Engineer: The target is a beta-glucosidase from Marasmiineae, possibly just one domain: MFPFGFGLSYSTFEYSALKCSAISPEGNFTVTFTIKNTSNVYGREVAQIYISDDEVSLPRAQRELKGFKKVALRPGESKTAEVHLDRDALGFYDERRGEWVSEKGIFSVFVGASSEEIKLKESIELVHGLSWRGL

The starting design is an 88-residue minibinder: GVEIVDARYASPNEMVFVVYAKSKEKDPGENDTLSFKVGDKDIKAVSPSDDDVIMVKLYIFKGRRLLSPAAVLVELGGSVVVPMKLKQ

Co-folded model of the target and the binder:
Amino acid sequence: MFPFGFGLSYSTFEYSALKCSAISPEGNFTVTFTIKNTSNVYGREVAQIYISDDEVSLPRAQRELKGFKKVALRPGESKTAEVHLDRDALGFYDERRGEWVSEKGIFSVFVGASSEEIKLKESIELVHGLSWRGL
Amino acid sequence: GVEIVDARYASPNEMVFVVYAKSKEKDPGENDTLSFKVGDKDIKAVSPSDDDVIMVKLYIFKGRRLLSPAAVLVELGGSVVVPMKLKQ
């Protein structure tokens, strides 16, 4: 028997308006999106941001968790989340150089309730690569 | 074995762990994991905000090699388990 709370009203959420700023010369950018509580119950949602490199030469792209925003929403309420990301969001570690590297190119930005529940997707372009040492 | 050499909050909602594996020990296999508990009293960090969720980034180095980059969301007081070897 399922717990009785299983059949009660749960908060449901709608994601919209995904926008990504241009990436600064230092590698900074902002991910902005809106979450609406479409249910009649107060609820909390943890929106997650994943990023993958769209390189054709790799066997497959891997989504990597880069940010999140928890929001609390009354029934029918919408909030705009703004998540600031830096150069680490696009970087990988180059063992030969002992450095972190971001390569120019197209990246996919995913926003969702989990890695398996993607709600929004946008592309961003890194126009100049960076390298840096340390974390 | 491995040793945590740095554990800090990079921001109010992001914690970073840097771990160095000893060079003479066998590299972790695909079934090896590292587990730890967020909010452990032995880790000095700026307290997160009122949020009960943080992002934890784990970097495991052996010399110049990065063995297991991971980022996960955890609830404060929760445990996190990350693989110590990336799959090919």
């Amino acid at each position: 028997m399922f717990p009785f709370g299983f059949g009660l009203s749960y908060s449901t959420f709608e994601y919209s308006a995904l926008k990504c700023s241009a990436i600064s010369p230092e590698g900074n950018f902002t991910v902005t999106f809106t979450i609406k509580n479409t249910s009649n119950v107060y609820g909390r949602e943890v929106a997650q941001i994943y990023i993958s490199d769209d390189e054709v030469s790799l066997p497959r792209a891997q989504r990597e968790l880069k940010g999140f925003k928890k929001v609390a929403l009354r029934p029918g309420e919408s909030k705009t989340a703004e998540v600031h990301l830096d150069r680490d969001a696009l970087g990988f570690y180059d063992e030969r150089r002992g450095e972190w590297v971001s390569e120019k190119g197209i990246f996919s930005v995913f926003v969702g309730a989990s890695s398996e529940e993607i709600k929004l997707k946008e592309s961003i372009e890194l126009v100049h690569g960076l390298s840096w040492r340390g974390l | 074995g491995v040793e945590i050499v740095d554990a800090r909050y990079a921001s109010p909602n992001e914690m970073v762990f840097v771990v160095y594996a000893k060079s003479k020990e066998k590299d972790p296999g695909e079934n090896d994991t590292l587990s730890f508990k967020v909010g452990d009293k032995d880790i000095k960090a700026v307290s997160p905000s009122d949020d009960d969720v943080i992002m934890v980034k784990l970097y495991i180095f052996k010399g110049r090699r990065l063995l297991s980059p991971a980022a996960v969301l955890v609830e404060l007081g929760g445990s996190v388990v990350v693989p110590m070897k990336l799959k090919q």

How does it sit?

Analyst: All structures and binding outcomes here are computed, with no measurement to confirm them. The binder's fifth and sixth strands make most of the contact. Its Asn13, Val53, Met55, Ala71 and Leu73 cover a patch around target Leu65 and Phe68, while its Tyr59, Phe61 and Leu66 meet another formed by target Tyr93, Trp100 and Leu135. Binder Asp52 forms a salt bridge with target Lys70.

Engineer: Summarise what Y59I, R64Q and A71W together mean for binding.

Analyst: Greatly reduced predicted binding, with no reliable pose. Binder Tyr59 originally rests on target Trp100 and Leu135, Arg64 hydrogen-bonds to target Arg96's backbone, and Ala71 meets target Leu65. Losing a ring or crowding the alanine's site could hurt, but neither effect is isolated.

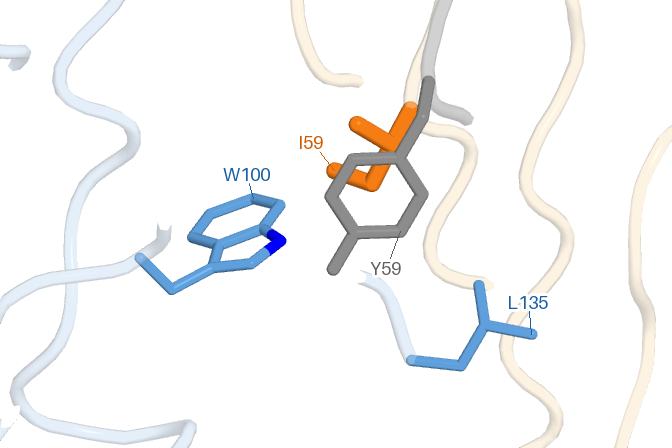
Y59I beside target Trp100 and Leu135, with the old side chain gray, the new one orange and target residues blue. Only one of the repeated predictions is pictured each time, with dashes for its possible hydrogen bonds; a bond that most other predictions lack is treated as absent in the text.

Engineer: Is combining R8M, Y59F and L73R neutral?

Analyst: No, it's predicted to be very detrimental, and placement becomes uncertain. Binder Arg8 only grazes the target, while Tyr59 loses just its hydroxyl. Leu73 nestles against target Gln48, Leu65 and Phe68, so a charge in that largely nonpolar spot is a plausible culprit.

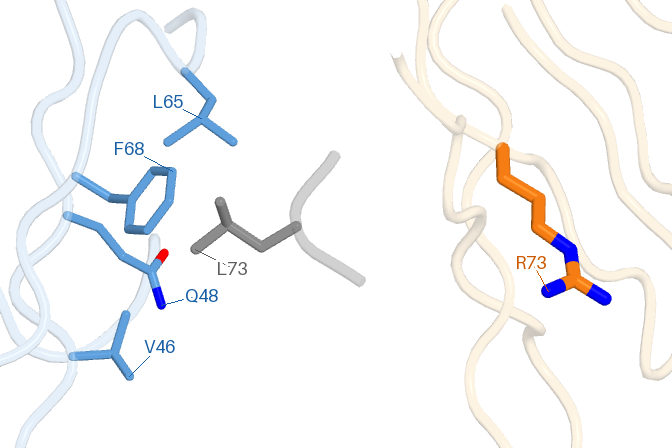
L73R overlaid on the earlier pose, near target Gln48, Leu65 and Phe68.

Engineer: Identify the impact of N13M, Y59S and R64W.

Analyst: Modelled binding strength falls sharply, and no dependable pose emerges. Serine probably cannot cover target Trp100 as tyrosine does, but the binder's contacts with target Phe68 and Arg96 are also at stake.

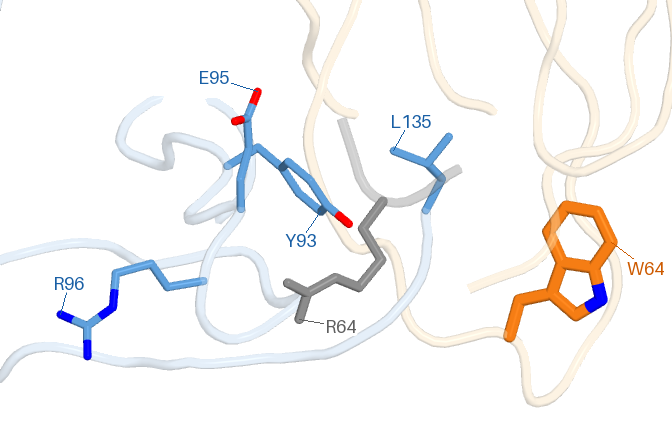
R64W overlaid on the earlier pose, near target Tyr93, Glu95 and Arg96.

Engineer: Is R8F tolerated without loss of affinity?

Analyst: Yes, predicted affinity is about unchanged. Either side chain merely brushes target Leu135. The starting design remains the incumbent.

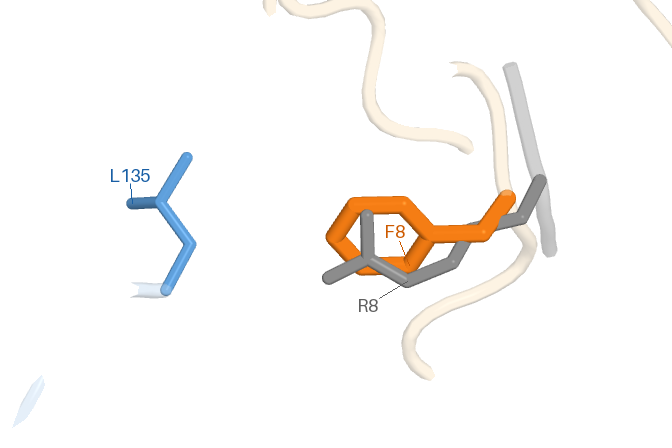
R8F beside target Leu135.

Engineer: Is a design with M55I, K57M and L73R worse than the incumbent?

Analyst: Yes, far worse in prediction, with no settled placement. Binder Lys57 has no stable contact, but flexible Met55 lies along target Leu65 through Phe68. Branched isoleucine may fit poorly there, and arginine again replaces the nonpolar Leu73.

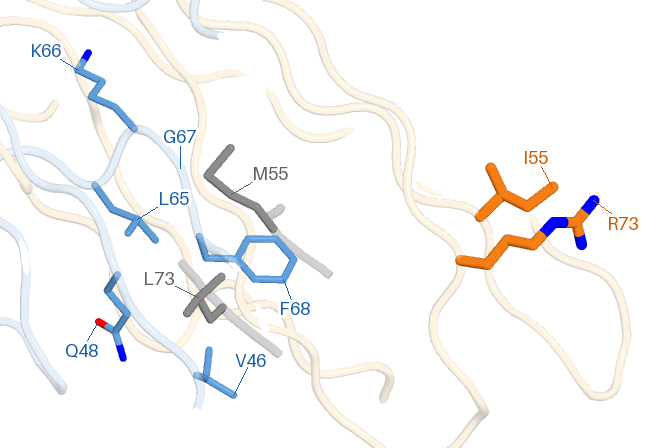
L73R and M55I overlaid on the earlier pose, near target Gln48 and Leu65 through Phe68.

Engineer: Summarise the consequence of P69K.

Analyst: Enhanced predicted binding, making this the incumbent. The proline has no lasting contact, whereas lysine forms a salt bridge with target Glu64 and leans on Trp100. Those gains apparently outweigh the like charge of nearby target Lys66.

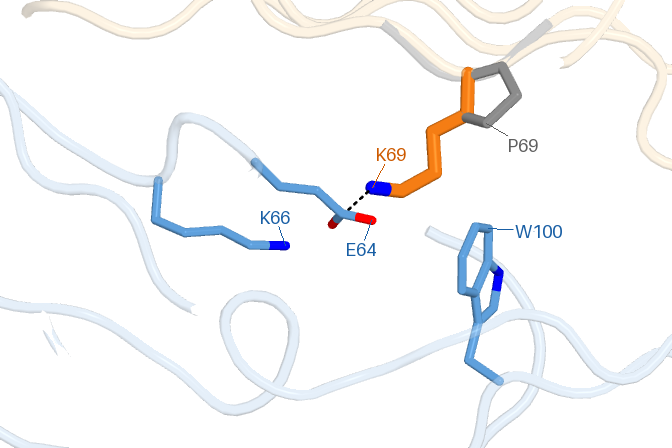
P69K with target Glu64, Lys66 and Trp100.

Engineer: Are P48V, L66F and S68A neutral together?

Analyst: No, they're computed to be strongly detrimental. Binder positions 48 and 68 make no steady contact before or after. Phe66 keeps leucine's packing against target Tyr93 and adds Glu95 and Trp100. Binder Lys69 trades target Trp100 for a hydrogen bond to the Gly91 backbone, and binder Arg64 loses a backbone bond to Tyr93. These mixed shifts don't explain so large a drop.

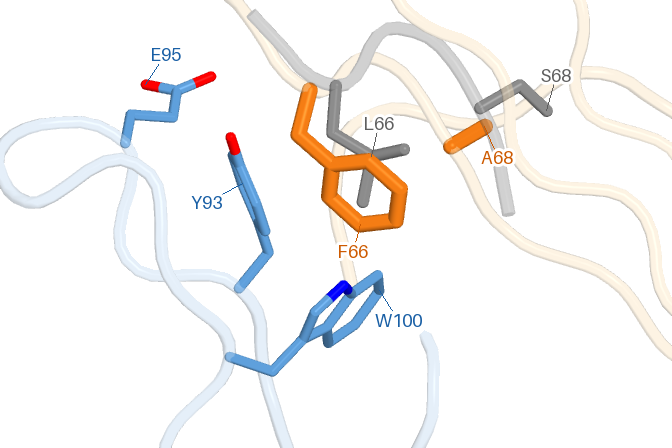
L66F and S68A with target Tyr93, Glu95 and Trp100.

Engineer: What impact do M55D, E75M and Q88N have?

Analyst: Expected binding strength drops steeply, leaving no trustworthy pose. Binder Glu75 and Gln88 have little or no contact to lose, so suspicion falls on replacing Met55 with a short, charged side chain against target Leu65 and Phe68.

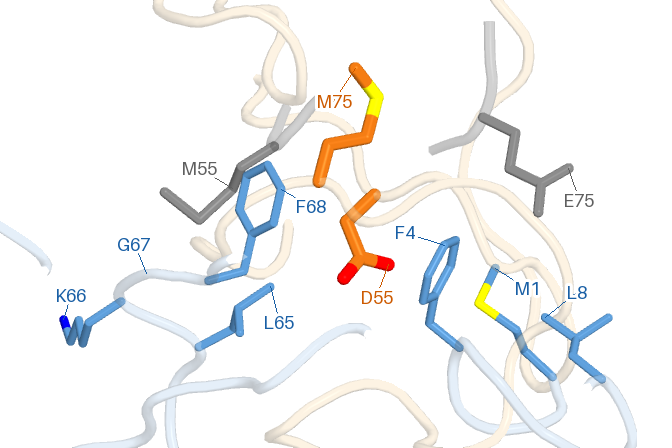
M55D and E75M overlaid on the earlier pose, with target residues including Phe4, Leu65 and Phe68.

Engineer: Are P48V, K62E and L66F tolerated?

Analyst: Yes, and predicted affinity even improves greatly, so all three carry forward. Binder Phe66 again spreads across target Tyr93, Glu95 and Trp100, Val48 grazes target Phe68, and position 62 still has no steady partner. Binder Lys44 gains target Leu135, and Asp50 gains target Phe68 and Lys69, while binder Arg8, Asn13 and Arg64 lose contacts. The earlier design sharing P48V and L66F differs by having S68A and lacking K62E, so either difference could matter.

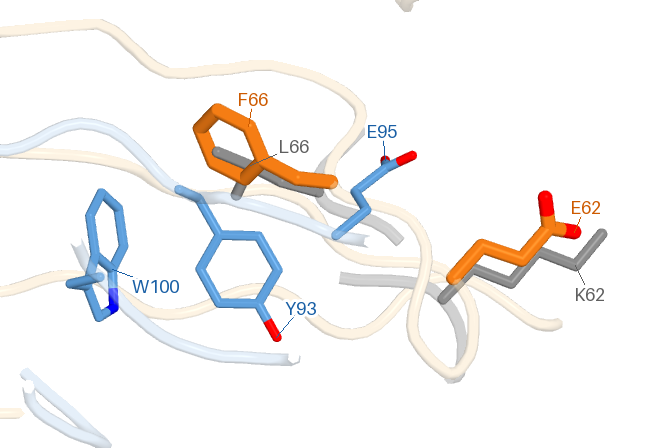
L66F and K62E with target Tyr93, Glu95 and Trp100.

Engineer: Is a design with I54V, R64K and R65F worse than this incumbent?

Analyst: Yes, much worse as modelled, with no convincing pose. Binder Ile54 only skims target Phe68, and both arginines lightly touch the target loop around Glu95. Such faint contacts leave the loss unexplained.

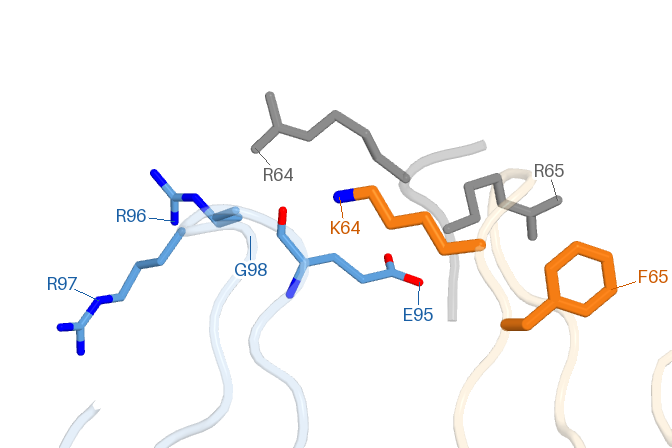
R64K and R65F overlaid on the earlier pose, near target Glu95 through Gly98.

Engineer: Summarise what I54Y does.

Analyst: Much weaker predicted binding. Tyrosine, like isoleucine, hardly reaches target Phe68. Binder Val53 gains target Val46, but Phe66 loses its packing and backbone hydrogen bond with target Glu95, and Asp50 its packing against target Lys69. The harm seems indirect.

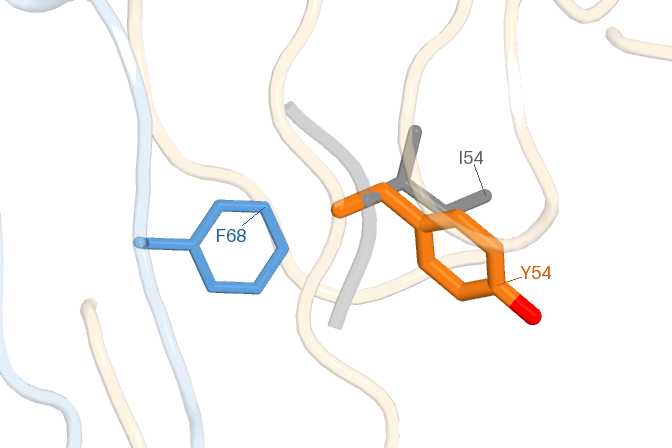
I54Y beside target Phe68.

Engineer: Is the combination of Y59F, R64Y and A71N neutral?

Analyst: No, it's predicted to be highly detrimental, and the pose is unresolved. Polar asparagine may suit target Leu65 less than alanine does, though the lost hydroxyl near target Trp100 and the new ring near Arg96 could contribute.

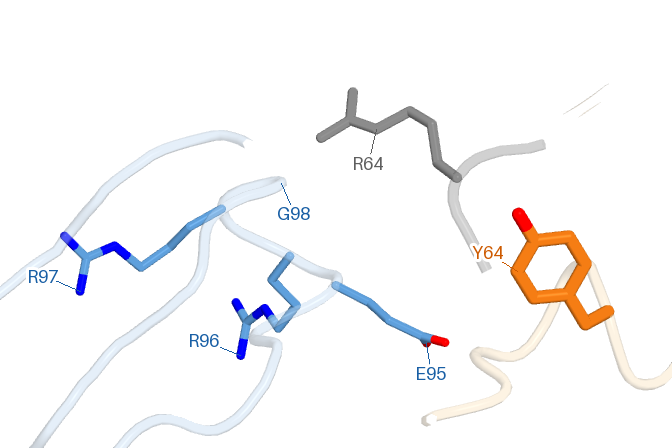
R64Y overlaid on the earlier pose, near target Glu95 through Gly98.

Engineer: Identify the effect of Y9V, I54F and R64K.

Analyst: Computed binding strength is essentially unaffected, so the incumbent stays. Binder position 9 remains without stable contact, Phe54 skims target Phe68 as isoleucine does, and Lys64 brushes target Tyr93 and Glu95 without arginine's reach to Arg96 through Gly98.

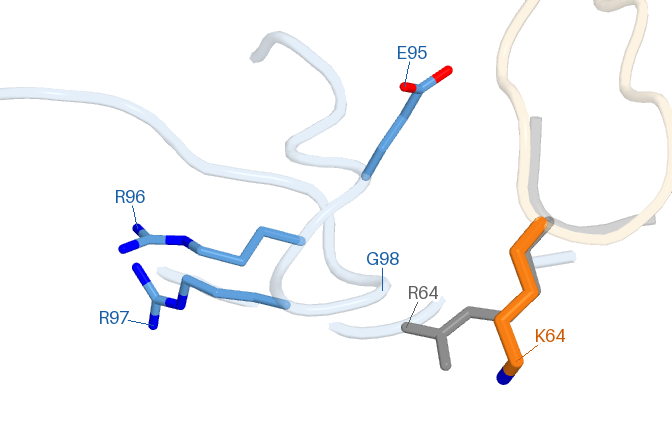
R64K with target Glu95 through Gly98.

Engineer: Is R64K tolerated alone?

Analyst: No, much predicted affinity is lost. Lysine gives up arginine's light contacts and the pose shifts. Binder Tyr20 and Phe61 replace Lys44 against target Leu135, and binder Lys69 regains target Trp100, but Asp50 stops packing against target Phe68 and Lys69. Since the previous design tolerates this lysine, its effect seems to depend on the accompanying changes.

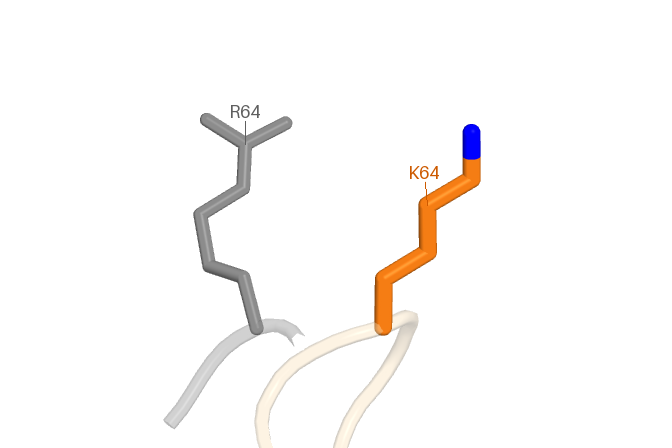
R64K with the old binder overlaid on the new pose and no target residue close enough to draw.

Engineer: Is the D51R design worse than the incumbent?

Analyst: Yes, far worse by prediction. Aspartate rests against target Lys70, whereas arginine scarcely touches it, plausibly through charge repulsion. Binder Asp50 loses its salt bridge to target Lys69, and Phe66 its backbone bond to target Glu95. New contacts with target Val46 and Asp88 apparently don't compensate.

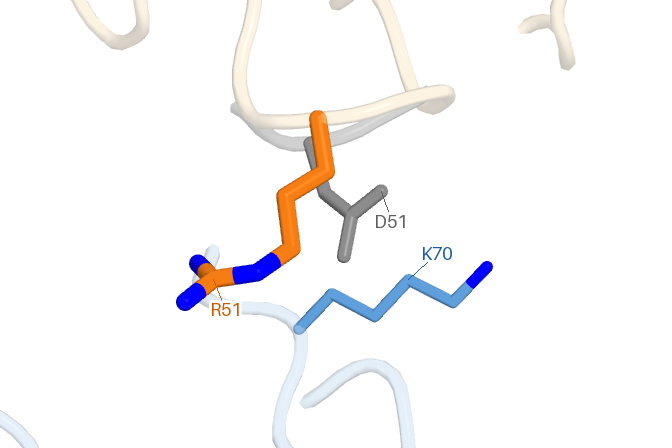
D51R beside target Lys70.

Engineer: Summarise the binding consequence of L73V.

Analyst: Severely reduced predicted binding, with no reliable placement. Valine is nonpolar too, which suggests that leucine's length or shape is needed to fit against target Gln48, Leu65 and Phe68.

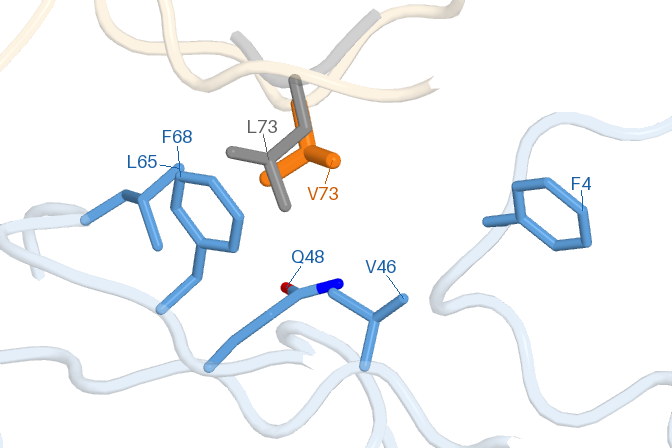
L73V with target residues including Gln48, Leu65 and Phe68.

Engineer: Is F66L a neutral change?

Analyst: Yes, about neutral as modelled. Leucine gives up packing against target Glu95 and Trp100 but keeps Tyr93 and the backbone bond to Glu95. Binder Arg64 and Arg65 pick up contacts with target Tyr93 and Glu95, respectively. The ring thus seems unnecessary for the earlier gain, though the incumbent retains it.

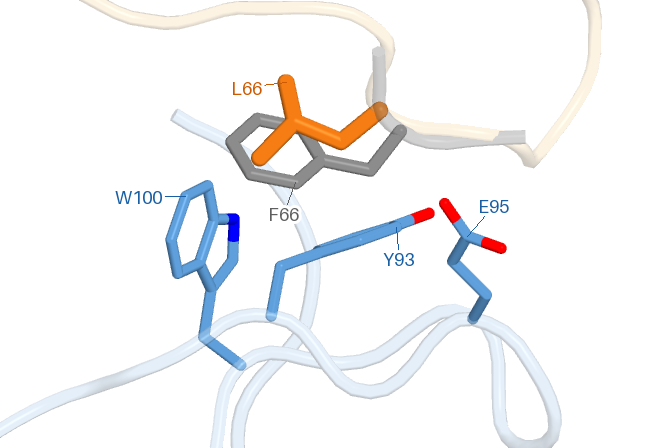
F66L with target Tyr93, Glu95 and Trp100.

Engineer: Which design is best overall?

Analyst: The one carrying P48V, K62E, L66F and P69K, predicted to bind far better than the start: GVEIVDARYASPNEMVFVVYAKSKEKDPGENDTLSFKVGDKDIKAVSVSDDDVIMVKLYIFEGRRFLSKAAVLVELGGSVVVPMKLKQ

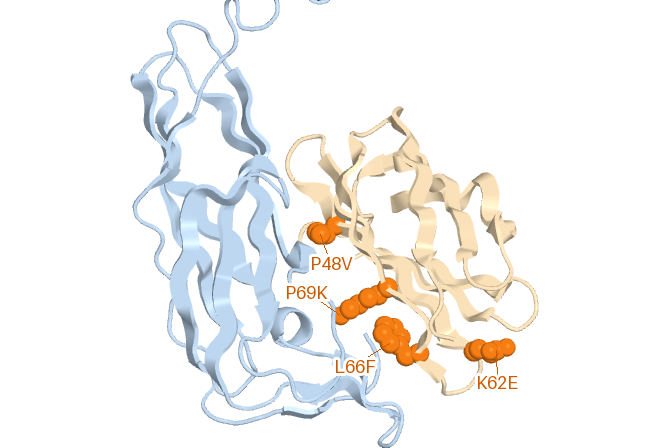
The final complex, with the target pale blue, the binder pale orange and side chains changed from the start as orange spheres.

Engineer: What does this target want from a binder?

Analyst: The predictions favor nonpolar cover for target Leu65 and Phe68 from binder Val53, Met55, Ala71 and Leu73, though only Leu73 is tested alone. On the patch of target Tyr93, Trp100 and Leu135, they favor keeping binder Tyr59 and Phe61, with leucine or phenylalanine at 66 and its backbone bond to target Glu95.

Around those patches, they favor complementary charges: binder Lys69 against target Glu64, binder Lys87 against target Glu95, and binder Asp50 through Asp52 facing target Lys69 and Lys70. They argue against valine at binder position 73, arginine at 51, tyrosine at 54 and R64K alone, and, less directly, against charge at 55 or 73.